The target is the flagellar assembly protein FliW from Micrococcales.

Target sequence: MSAVLDMKRSDFNTSVTFVQPLVGFGGYSDFALEPLDESGVLFSLSAVHETGPHMFLLDPAPFFPQYVPVADASVADILGTDTPRVLVIVTPGSDASEHTANLLAPVLVNPETGAAMQAVLEDDSWPLRAPFN

Starting binder sequence: MNLIEKILIAIALFAYADESYSGGMGEALKRVAKELAKLVEQGFSIEEIKKERKKIARKYGNYPPPVEDLLDFLEQQLKEVQEEEKKKKQ

Computed backbone of the complex, before any changes:
Amino acid sequence: MSAVLDMKRSDFNTSVTFVQPLVGFGGYSDFALEPLDESGVLFSLSAVHETGPHMFLLDPAPFFPQYVPVADASVADILGTDTPRVLVIVTPGSDASEHTANLLAPVLVNPETGAAMQAVLEDDSWPLRAPFN
Amino acid sequence: MNLIEKILIAIALFAYADESYSGGMGEALKRVAKELAKLVEQGFSIEEIKKERKKIARKYGNYPPPVEDLLDFLEQQLKEVQEEEKKKKQ
């Protein structure tokens, strides 16, 4: 029953701290970012506080290959990196064909420090509720 | 199914489990959803997943109604993906 070393290496939580509040959830800065799939593209983002928000994040690259997020130049200074991990919030639909992704306001994570922020992109043509296709 | 379709089904399973039950049954259902999502990602069909039923029941005691409901939900999601694939080919 006890976890073996290999299982612990595959069952990790990443701690992330939002250096700017996630829109709508200003009372929460500390989150766990946990992969949900073996391909490492779907994540659970859960506030550390027991009653805090929970949402799904997604690596957009395999799903939106034309997506080119360009953030304000200040983001690199705020996050401490010019190569952040880019994740997008998924809103589940009533079934698989109705899920949408927020391509306008990705969640950016410094993989070295766990610092995170949501950034509204300069190019506002990216959809807030992009369908998957 | 391609990767996109598999992940969309996984999101549906996890969202279903998040909203269906609380407490110990809710946690068990979330673990079943994780296992089902892994089988879908590995390319198992609904028929193959139903054959794994005994393993799932053993892990979570009997084969309780919430697990059966989740399997029914999964079947519905797989059918919806197939219908969407037909629409795209037309």
């Amino acid at each position: 029953m006890s976890a073996v070393l290999d299982m612990k290496r595959s069952d990790f939580n990443t701690s992330v701290t939002f250096v700017q509040p996630l829109v709508g959830f200003g009372g929460y800065s500390d989150f766990a970012l946990e992969p949900l799939d073996e391909s490492g593209v779907l994540f659970s983002l859960s506030a550390v506080h027991e009653t805090g928000p929970h949402m799904f994040l997604l690596d957009p690259a395999p799903f939106f290959p034309q997506y080119v997020p360009v953030a304000d130049a200040s983001v690199a200074d705020i996050l401490g990196t010019d190569t952040p991990r880019v994740l997008v919030i998924v809103t589940p639909g009533s079934d698989a064909s109705e899920h949408t992704a927020n391509l306008l306001a990705p969640v950016l994570v410094n993989p070295e420090t766990g610092a995170a922020m949501q950034a509204v992109l300069e190019d506002d043509s990216w959809p807030l509720r992009a369908p998957f296709n | 199914m391609n990767l996109i379709e598999k992940i969309l089904i996984a999101i549906a399973l996890f969202a279903y489990a998040d909203e269906s039950y609380s407490g110990g049954m809710g946690e068990a259902l979330k673990r079943v959803a994780k296992e089902l999502a892994k089988l879908v990602e590995q390319g198992f069909s609904i028929e193959e997943i139903k054959k794994e039923r005994k393993k799932i029941a053993r892990k979570y005691g009997n084969y309780p109604p919430p697990v059966e409901d989740l399997l029914d939900f999964l079947e519905q999601q797989l059918k919806e993906v197939q219908e969407e694939e037909k629409k795209k080919k037309q």

Nothing here was measured: every structure and every effect on binding comes from a model that predicts structures.

What happens when the first trial changes isoleucine 7 to methionine in the binder's first helix? The predicted effect is negative. Ile7 rests against the target's Asp37, Val41, Leu42 and Phe63, a mostly hydrophobic patch, whereas the methionine variant cannot be placed reliably. A longer, more flexible side chain may fit this patch less well than a branched one. The starting design remains the current lead.

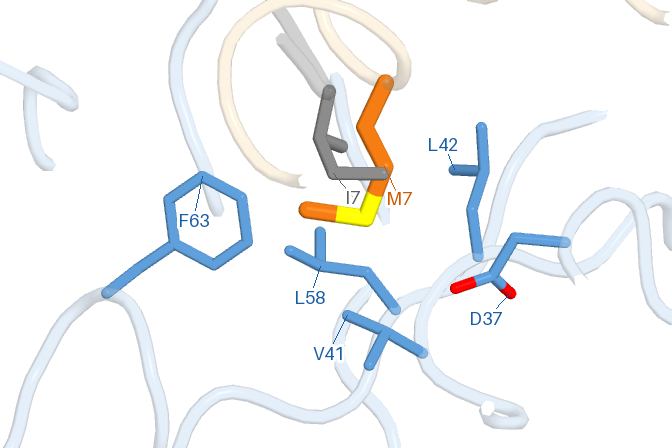
Isoleucine 7 to methionine, with the old side chain in gray, the new one in orange, and target residues Asp37, Val41, Leu42 and Phe63 in blue. In every panel, a dashed line is a polar contact in that particular model; the text goes by what most predictions agree on, which may be fewer bonds.

How does the binder respond to changing leucine 8 to tyrosine in helix 1 and lysine 34 to arginine in helix 2? Predicted binding is greatly reduced. Leu8 lies against the target's His99 and Phe132 and has a backbone hydrogen bond to His99, while Lys34 forms a salt bridge with target Glu34. The variant's position is uncertain. Since arginine keeps the charge, the bulky tyrosine is the likelier cause, although the trial does not separate them.

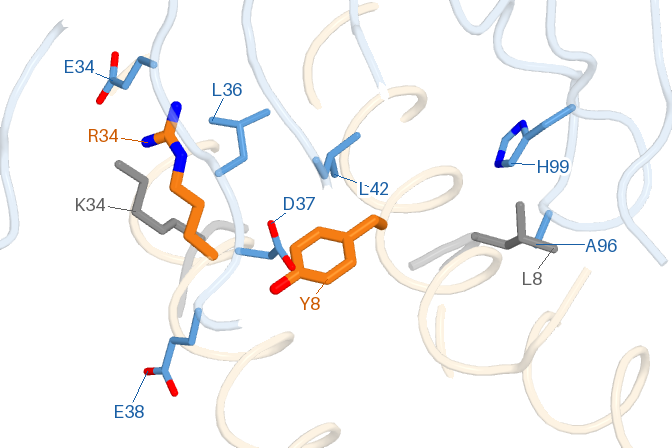
Leucine 8 to tyrosine and lysine 34 to arginine, overlaid on the earlier pose, with target residues including Glu34 and His99.

What about glutamate 80 to threonine with glutamate 84 to methionine, both in helix 4? This pair is computed to be strongly unfavorable. Glu80 sits near the like charge of target Asp95, and Glu84 only grazes target Ser97. Removing a repulsion would ordinarily help, so these contacts do not explain why the model no longer settles on a bound arrangement.

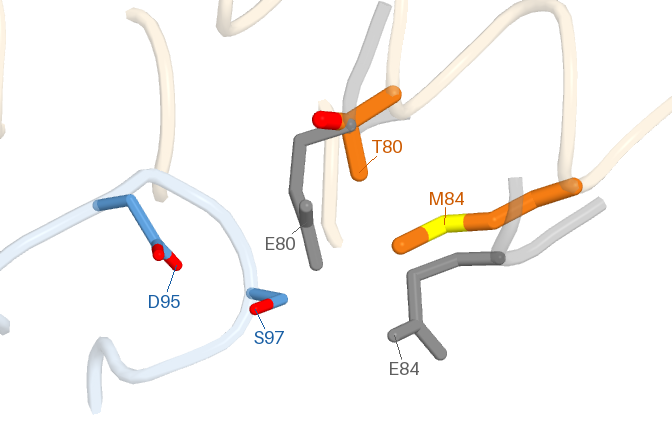
Glutamate 80 to threonine and glutamate 84 to methionine, overlaid on the earlier pose beside target Asp95 and Ser97.

What follows from changing isoleucine 7 to threonine? The mutation is predicted to strengthen binding, and it enters the current lead. Thr7 keeps the contacts with target Leu42 and Phe63 and gives up Asp37 and Val41, while the binder's Leu3 now reaches Val41. Threonine branches close to the backbone, as isoleucine does and methionine does not, so it may preserve the fit while letting the helix settle a little differently.

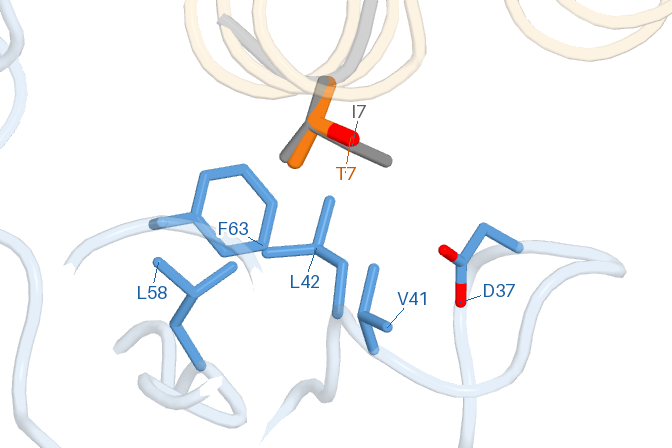
Isoleucine 7 to threonine among target Asp37, Val41, Leu42, Leu58 and Phe63.

How do isoleucine 9 to aspartate and glutamate 80 to histidine fare together? By the model, this variant is much less likely to bind. In the current lead, Ile9 of helix 1 just brushes target Ala96, and Glu80 lies near target Asp95. No dependable placement emerges for the new residues. A charge in place of Ile9 might disturb the binder's own packing, but the histidine could also contribute.

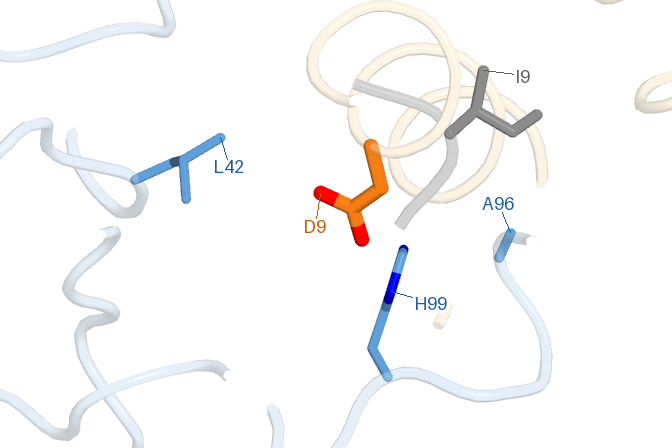
Isoleucine 9 to aspartate, overlaid on the earlier pose, with target Leu42, Ala96 and His99.

What if helix 1 takes both isoleucine 4 to phenylalanine and alanine 15 to glutamate? The predicted effect is strongly negative. Ile4 leans on target Phe63 and Ala15 on target Pro92, two nonpolar contacts, and the model is unsure where the variant sits. The larger ring may crowd the first site, the carboxylate may be a poor partner for the second, or both.

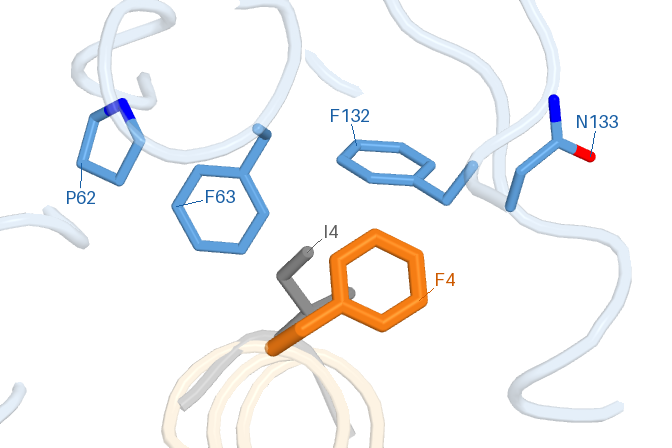
Isoleucine 4 to phenylalanine near target Pro62, Phe63, Phe132 and Asn133.

What comes of pairing isoleucine 9 to leucine with glutamate 41 to serine? Predicted binding is sharply reduced. Leu9 skims target Ala96 just as Ile9 does. In helix 2, however, Glu41 hydrogen bonds to target Ser39 and to the backbone of Glu38 and Ser39, and the shorter serine holds no lasting contact. The binder's Leu3, Leu8 and Phe14 also lose touch with target Val41, Ala96 and Leu42, respectively. The missing hydrogen bonds are a plausible cause, though neither mutation is tested alone.

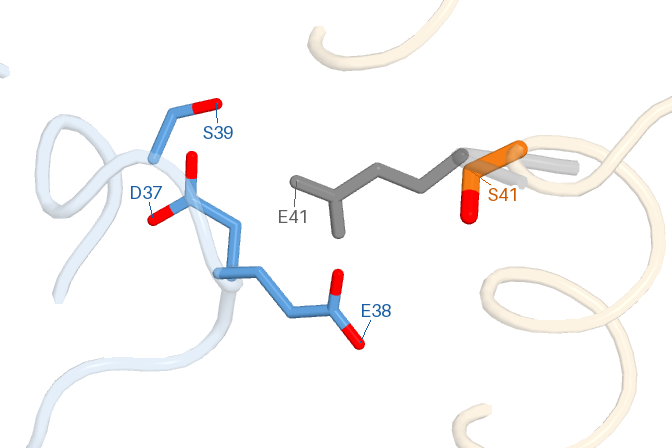
Glutamate 41 to serine beside target Asp37, Glu38 and Ser39.

How does the model treat isoleucine 11 to serine? It computes the change to be highly unfavorable. Ile11, midway along helix 1, nestles among the target's Leu42, Val90, Pro92 and His99. With serine there, the complex has no well-defined arrangement. A small polar side chain probably leaves this largely hydrophobic pocket unfilled, and as this is the only mutation, the loss traces to position 11.

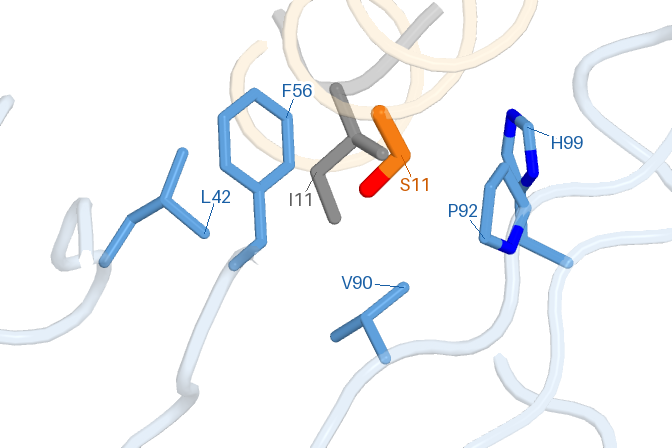
Isoleucine 11 to serine with target Leu42, Phe56, Val90, Pro92 and His99.

What is the effect of glutamate 41 to arginine combined with glutamine 77 to methionine? Together they are predicted to weaken binding greatly. Glu41 is close to the target's acidic Asp37, which might seem to invite arginine, but it also hydrogen bonds to that loop. Gln77, in helix 4, meets target Asp95 and hydrogen bonds to the backbone of Ala96. The variant cannot be positioned with any certainty, perhaps because both polar attachments are disturbed at once.

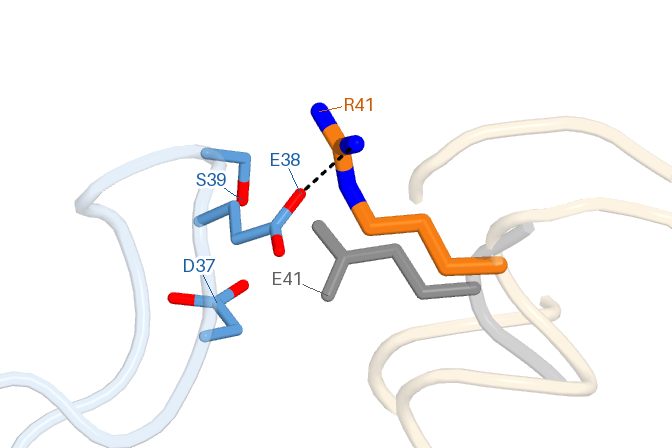
Glutamate 41 to arginine with target Asp37, Glu38 and Ser39.

And glutamine 42 to arginine with glutamate 80 to threonine? Predicted binding is improved, and both mutations join the current lead. Gln42, in helix 2, has no regular partner on the target, whereas Arg42 forms a salt bridge with target Glu38. Thr80 removes the like charge near target Asp95 and lightly meets Asp95 and Ser97. Both changes suit an acidic surface, so either may be responsible. The gain comes even though binder Glu41 now lies near the charge of Glu38 and binder Leu8 loses target Ala96.

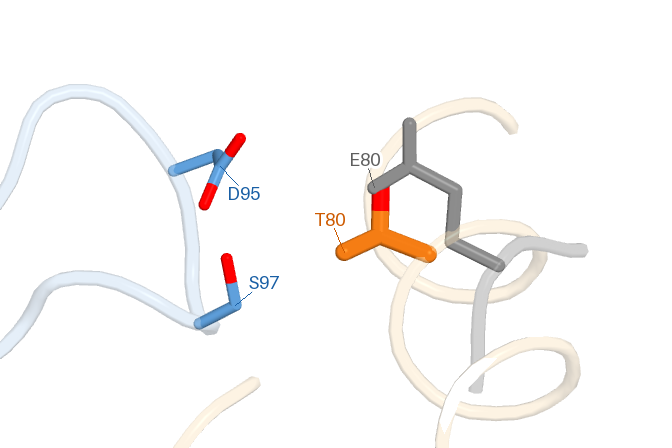
Glutamate 80 to threonine beside target Asp95 and Ser97.

What happens on changing threonine 7 back to isoleucine? Predicted binding is essentially unchanged, so Thr7 stays. In the current lead its only firm contact is target Phe63, and Ile7 adds Asp37, Val41 and Leu42. Binder Lys34 also gains a salt bridge to target Glu34, while binder Leu3 loses target Pro62. More contacts need not mean a better design, and threonine's earlier advantage seems to depend on the rest of the sequence.

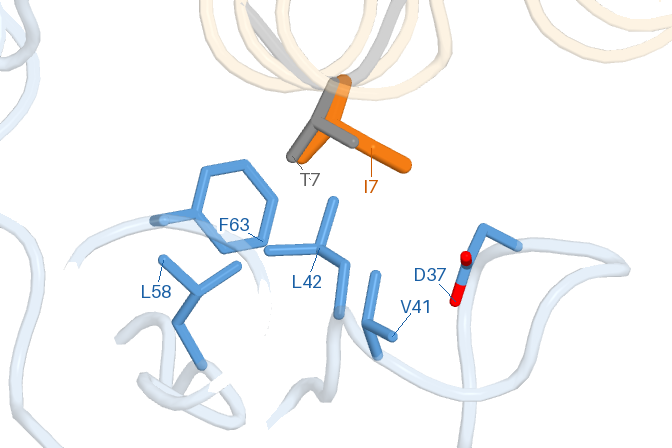
Threonine 7 to isoleucine among target Asp37, Val41, Leu42, Leu58 and Phe63.

How does helix 1 take isoleucine 11 to glutamate along with alanine 15 to tyrosine? The design becomes far less likely to bind, by the model. Ile11 fills the space among target Leu42, Val90, Pro92 and His99, and Ala15 sits against Pro92. The variant yields no trustworthy complex. Burying a charge at position 11 is probably costly, in keeping with the serine result, and tyrosine may be too large for position 15.

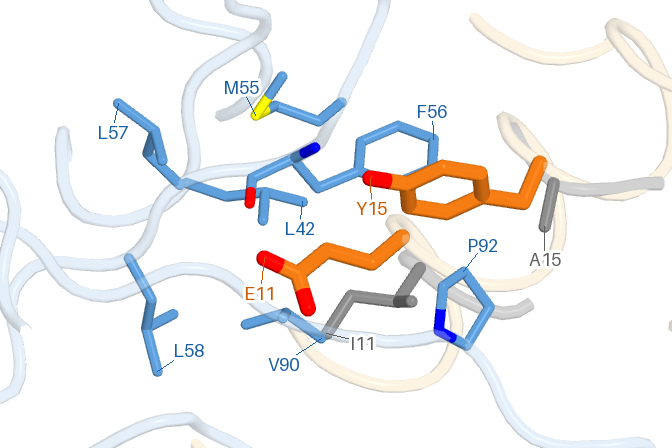
Isoleucine 11 to glutamate and alanine 15 to tyrosine, overlaid on the earlier pose, with target residues including Leu42, Phe56, Val90 and Pro92.

What do leucine 8 to methionine and alanine 12 to asparagine do? Their predicted effect is large and negative. Met8 keeps target His99 and Phe132 and adds Ala96 and Ser97, but lacks Leu8's backbone hydrogen bond to His99. Asn12 hydrogen bonds to that histidine, which Ala12 only grazes. Elsewhere, binder Ile11 trades target Val90 for Phe132, binder Phe14 loses Leu42, and binder Gln77 loses Asp95. The new local contacts may come at the price of shifting the helix from its seat.

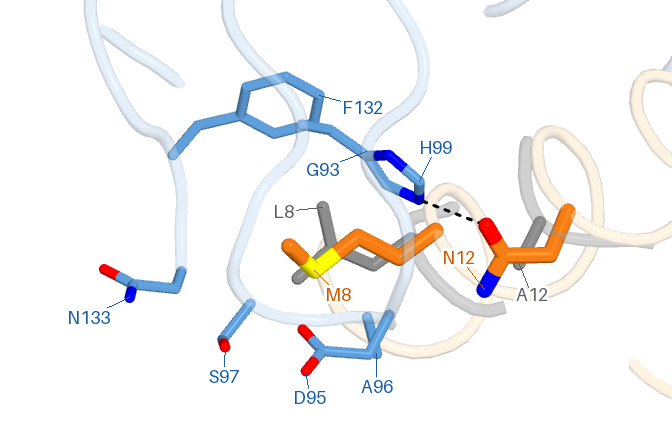
Leucine 8 to methionine and alanine 12 to asparagine, with target residues including Ala96, Ser97, His99 and Phe132.

What results from glutamate 19 to lysine in helix 1 and leucine 78 to isoleucine in helix 4? The pair is computed to be favorable, and both are carried forward. Neither position holds a consistent contact with the target before or after, so the contacts do not explain the gain. A more positive charge facing an acidic target, or altered packing within the binder, are only possibilities.

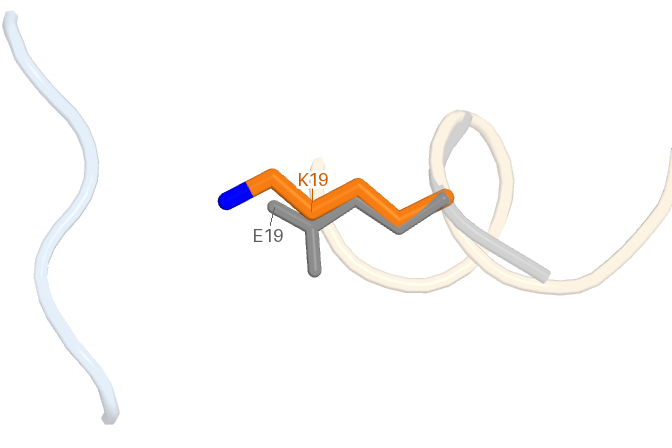
Glutamate 19 to lysine, with no target residue near enough to be drawn.

How does the current lead respond to phenylalanine 14 to tyrosine and phenylalanine 73 to glutamate? The mutations are predicted to weaken binding. Tyr14, in helix 1, retains Phe14's contacts with target Leu36, Leu42 and Phe56 and adds a hydrogen bond to the Leu36 backbone. In helix 4, Phe73 brushes target Ser94, and Glu73 gives up that touch. The new bond may not repay the cost of taking a hydroxyl out of water, or the binder may miss the ring at 73.

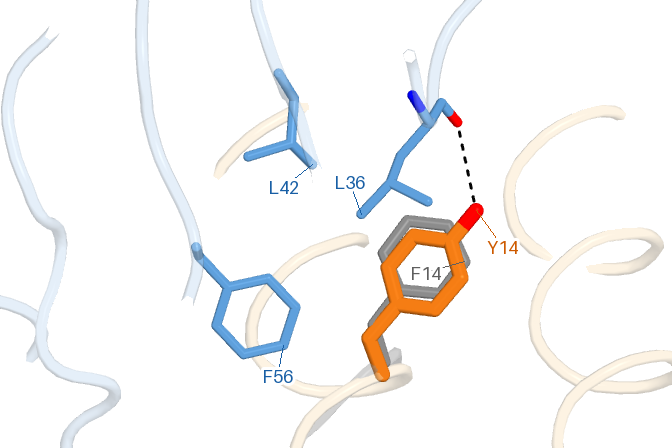
Phenylalanine 14 to tyrosine beside target Leu36, Leu42 and Phe56.

What about phenylalanine 14 to leucine on its own? The predicted effect is about neutral, and Phe14 is retained. Leu14 still meets target Phe56 but no longer reaches Leu36 or Leu42, while binder Glu41 gains a contact with target Asp37. A smaller hydrophobic side chain apparently serves here about as well as the ring.

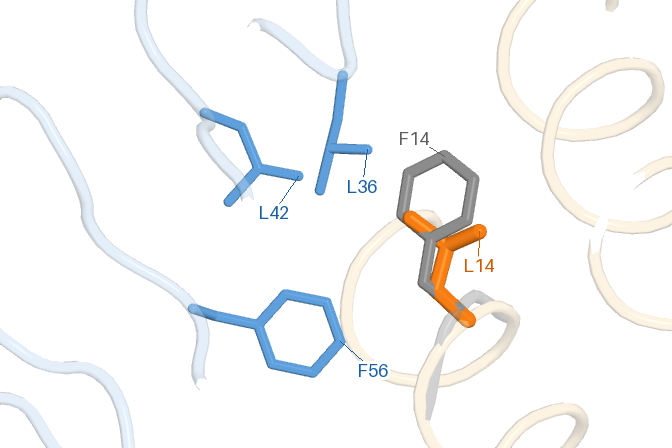
Phenylalanine 14 to leucine beside target Leu36, Leu42 and Phe56.

What happens with lysine 34 to threonine plus threonine 80 to glycine? Predicted binding is much reduced. In the current lead, Lys34 has a glancing contact with target Leu36 and Thr80 rests on target Ser97. Neither replacement engages the target, and the binder's Leu3 and Glu84 lose target Pro62 and Ser97, respectively. Glycine tends to destabilize helices and may loosen helix 4, although threonine is also a poorer helix former than lysine.

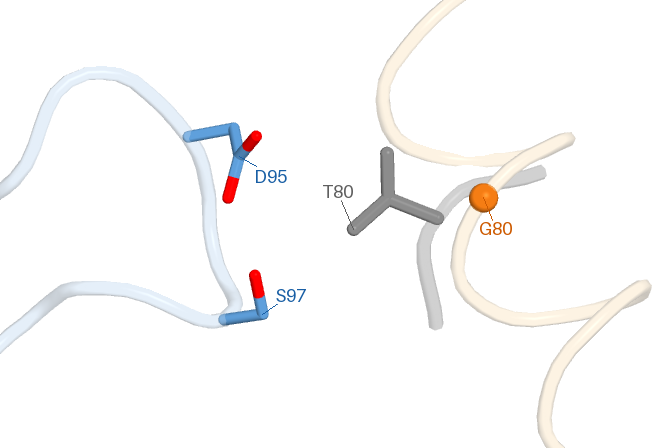
Threonine 80 to glycine near target Asp95 and Ser97.

How do leucine 3 to methionine and tyrosine 63 to lysine compare with the current lead? The variant is about as likely to bind, by the model, and neither mutation is kept. Near the start of helix 1, Leu3 touches target Val41 and Pro62, whereas Met3 touches Pro62 and Phe63, which may be an even exchange. The binder's position 63, in a loop, has no persistent target contact with either side chain.

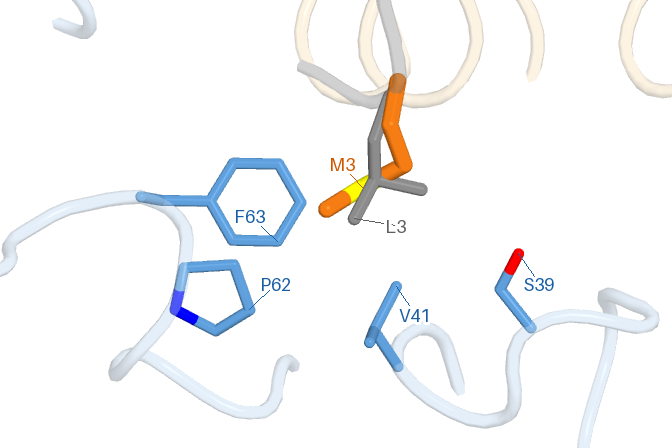
Leucine 3 to methionine with target Ser39, Val41, Pro62 and Phe63.

What follows from serine 22 to aspartate in a binder loop and proline 64 to glutamate in helix 4? The predicted effect is positive, and both are adopted. Neither site engages the target in any sustained way, before or after. Binder Glu41 gains a contact with target Asp37, while binder Asp18 loses its hydrogen bond to target His54. These shifts do not clearly account for the gain, which may arise within the binder's own structure.

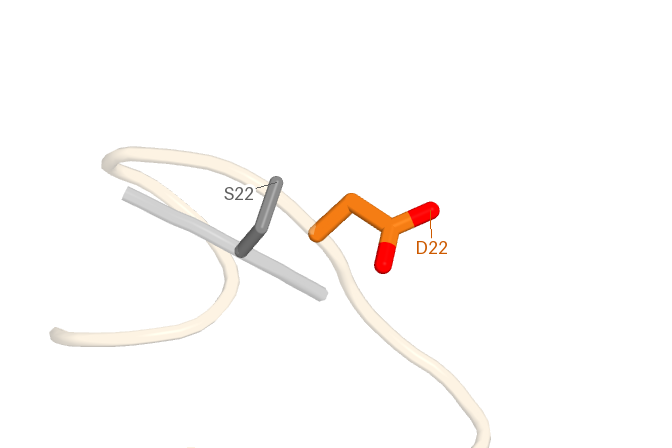
Serine 22 to aspartate, with no target residue close enough to show.

That variant is the best design overall, and the model finds it far more likely to bind than the starting design, with a confidently predicted interface. It carries isoleucine 7 to threonine, glutamate 19 to lysine, serine 22 to aspartate, glutamine 42 to arginine, proline 64 to glutamate, leucine 78 to isoleucine and glutamate 80 to threonine.

Final binder sequence: MNLIEKTLIAIALFAYADKSYDGGMGEALKRVAKELAKLVERGFSIEEIKKERKKIARKYGNYEPPVEDLLDFLEQQIKTVQEEEKKKKQ

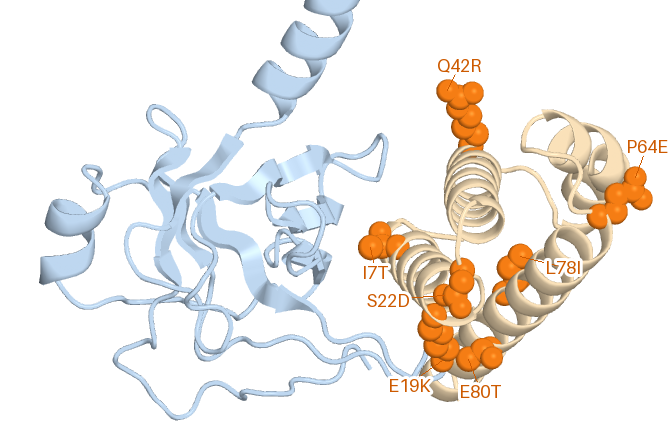
The whole final complex, with the target in pale blue, the binder in pale orange, and side chains that differ from the start as orange spheres.

Against FliW, the predictions favor a binder whose first helix presents a closely fitted, mostly hydrophobic face. Ile11 has the clearest support, filling the pocket formed by target Leu42, Val90, Pro92 and His99. Binder position 7 suits threonine or isoleucine over methionine, and position 14 accepts phenylalanine or leucine. The binder's Ile4, Leu8, Ala12 and Ala15 are best kept, though their replacements appear only in paired mutations.

Around that face, the predictions favor polar side chains matched to the target's acidic loops. Binder Glu41 hydrogen bonds to target Glu38 and Ser39 despite the nearby negative charge, binder Arg42 pairs with Glu38, and binder Gln77 holds the backbone of target Ala96, with an uncharged Thr80 close by in helix 4. Changes away from the interface can also improve predicted binding, for reasons the contacts leave open. The predictions argue against polar or charged residues at position 11 and, more tentatively, against extra bulk along helix 1, replacing Glu41, and glycine at position 80.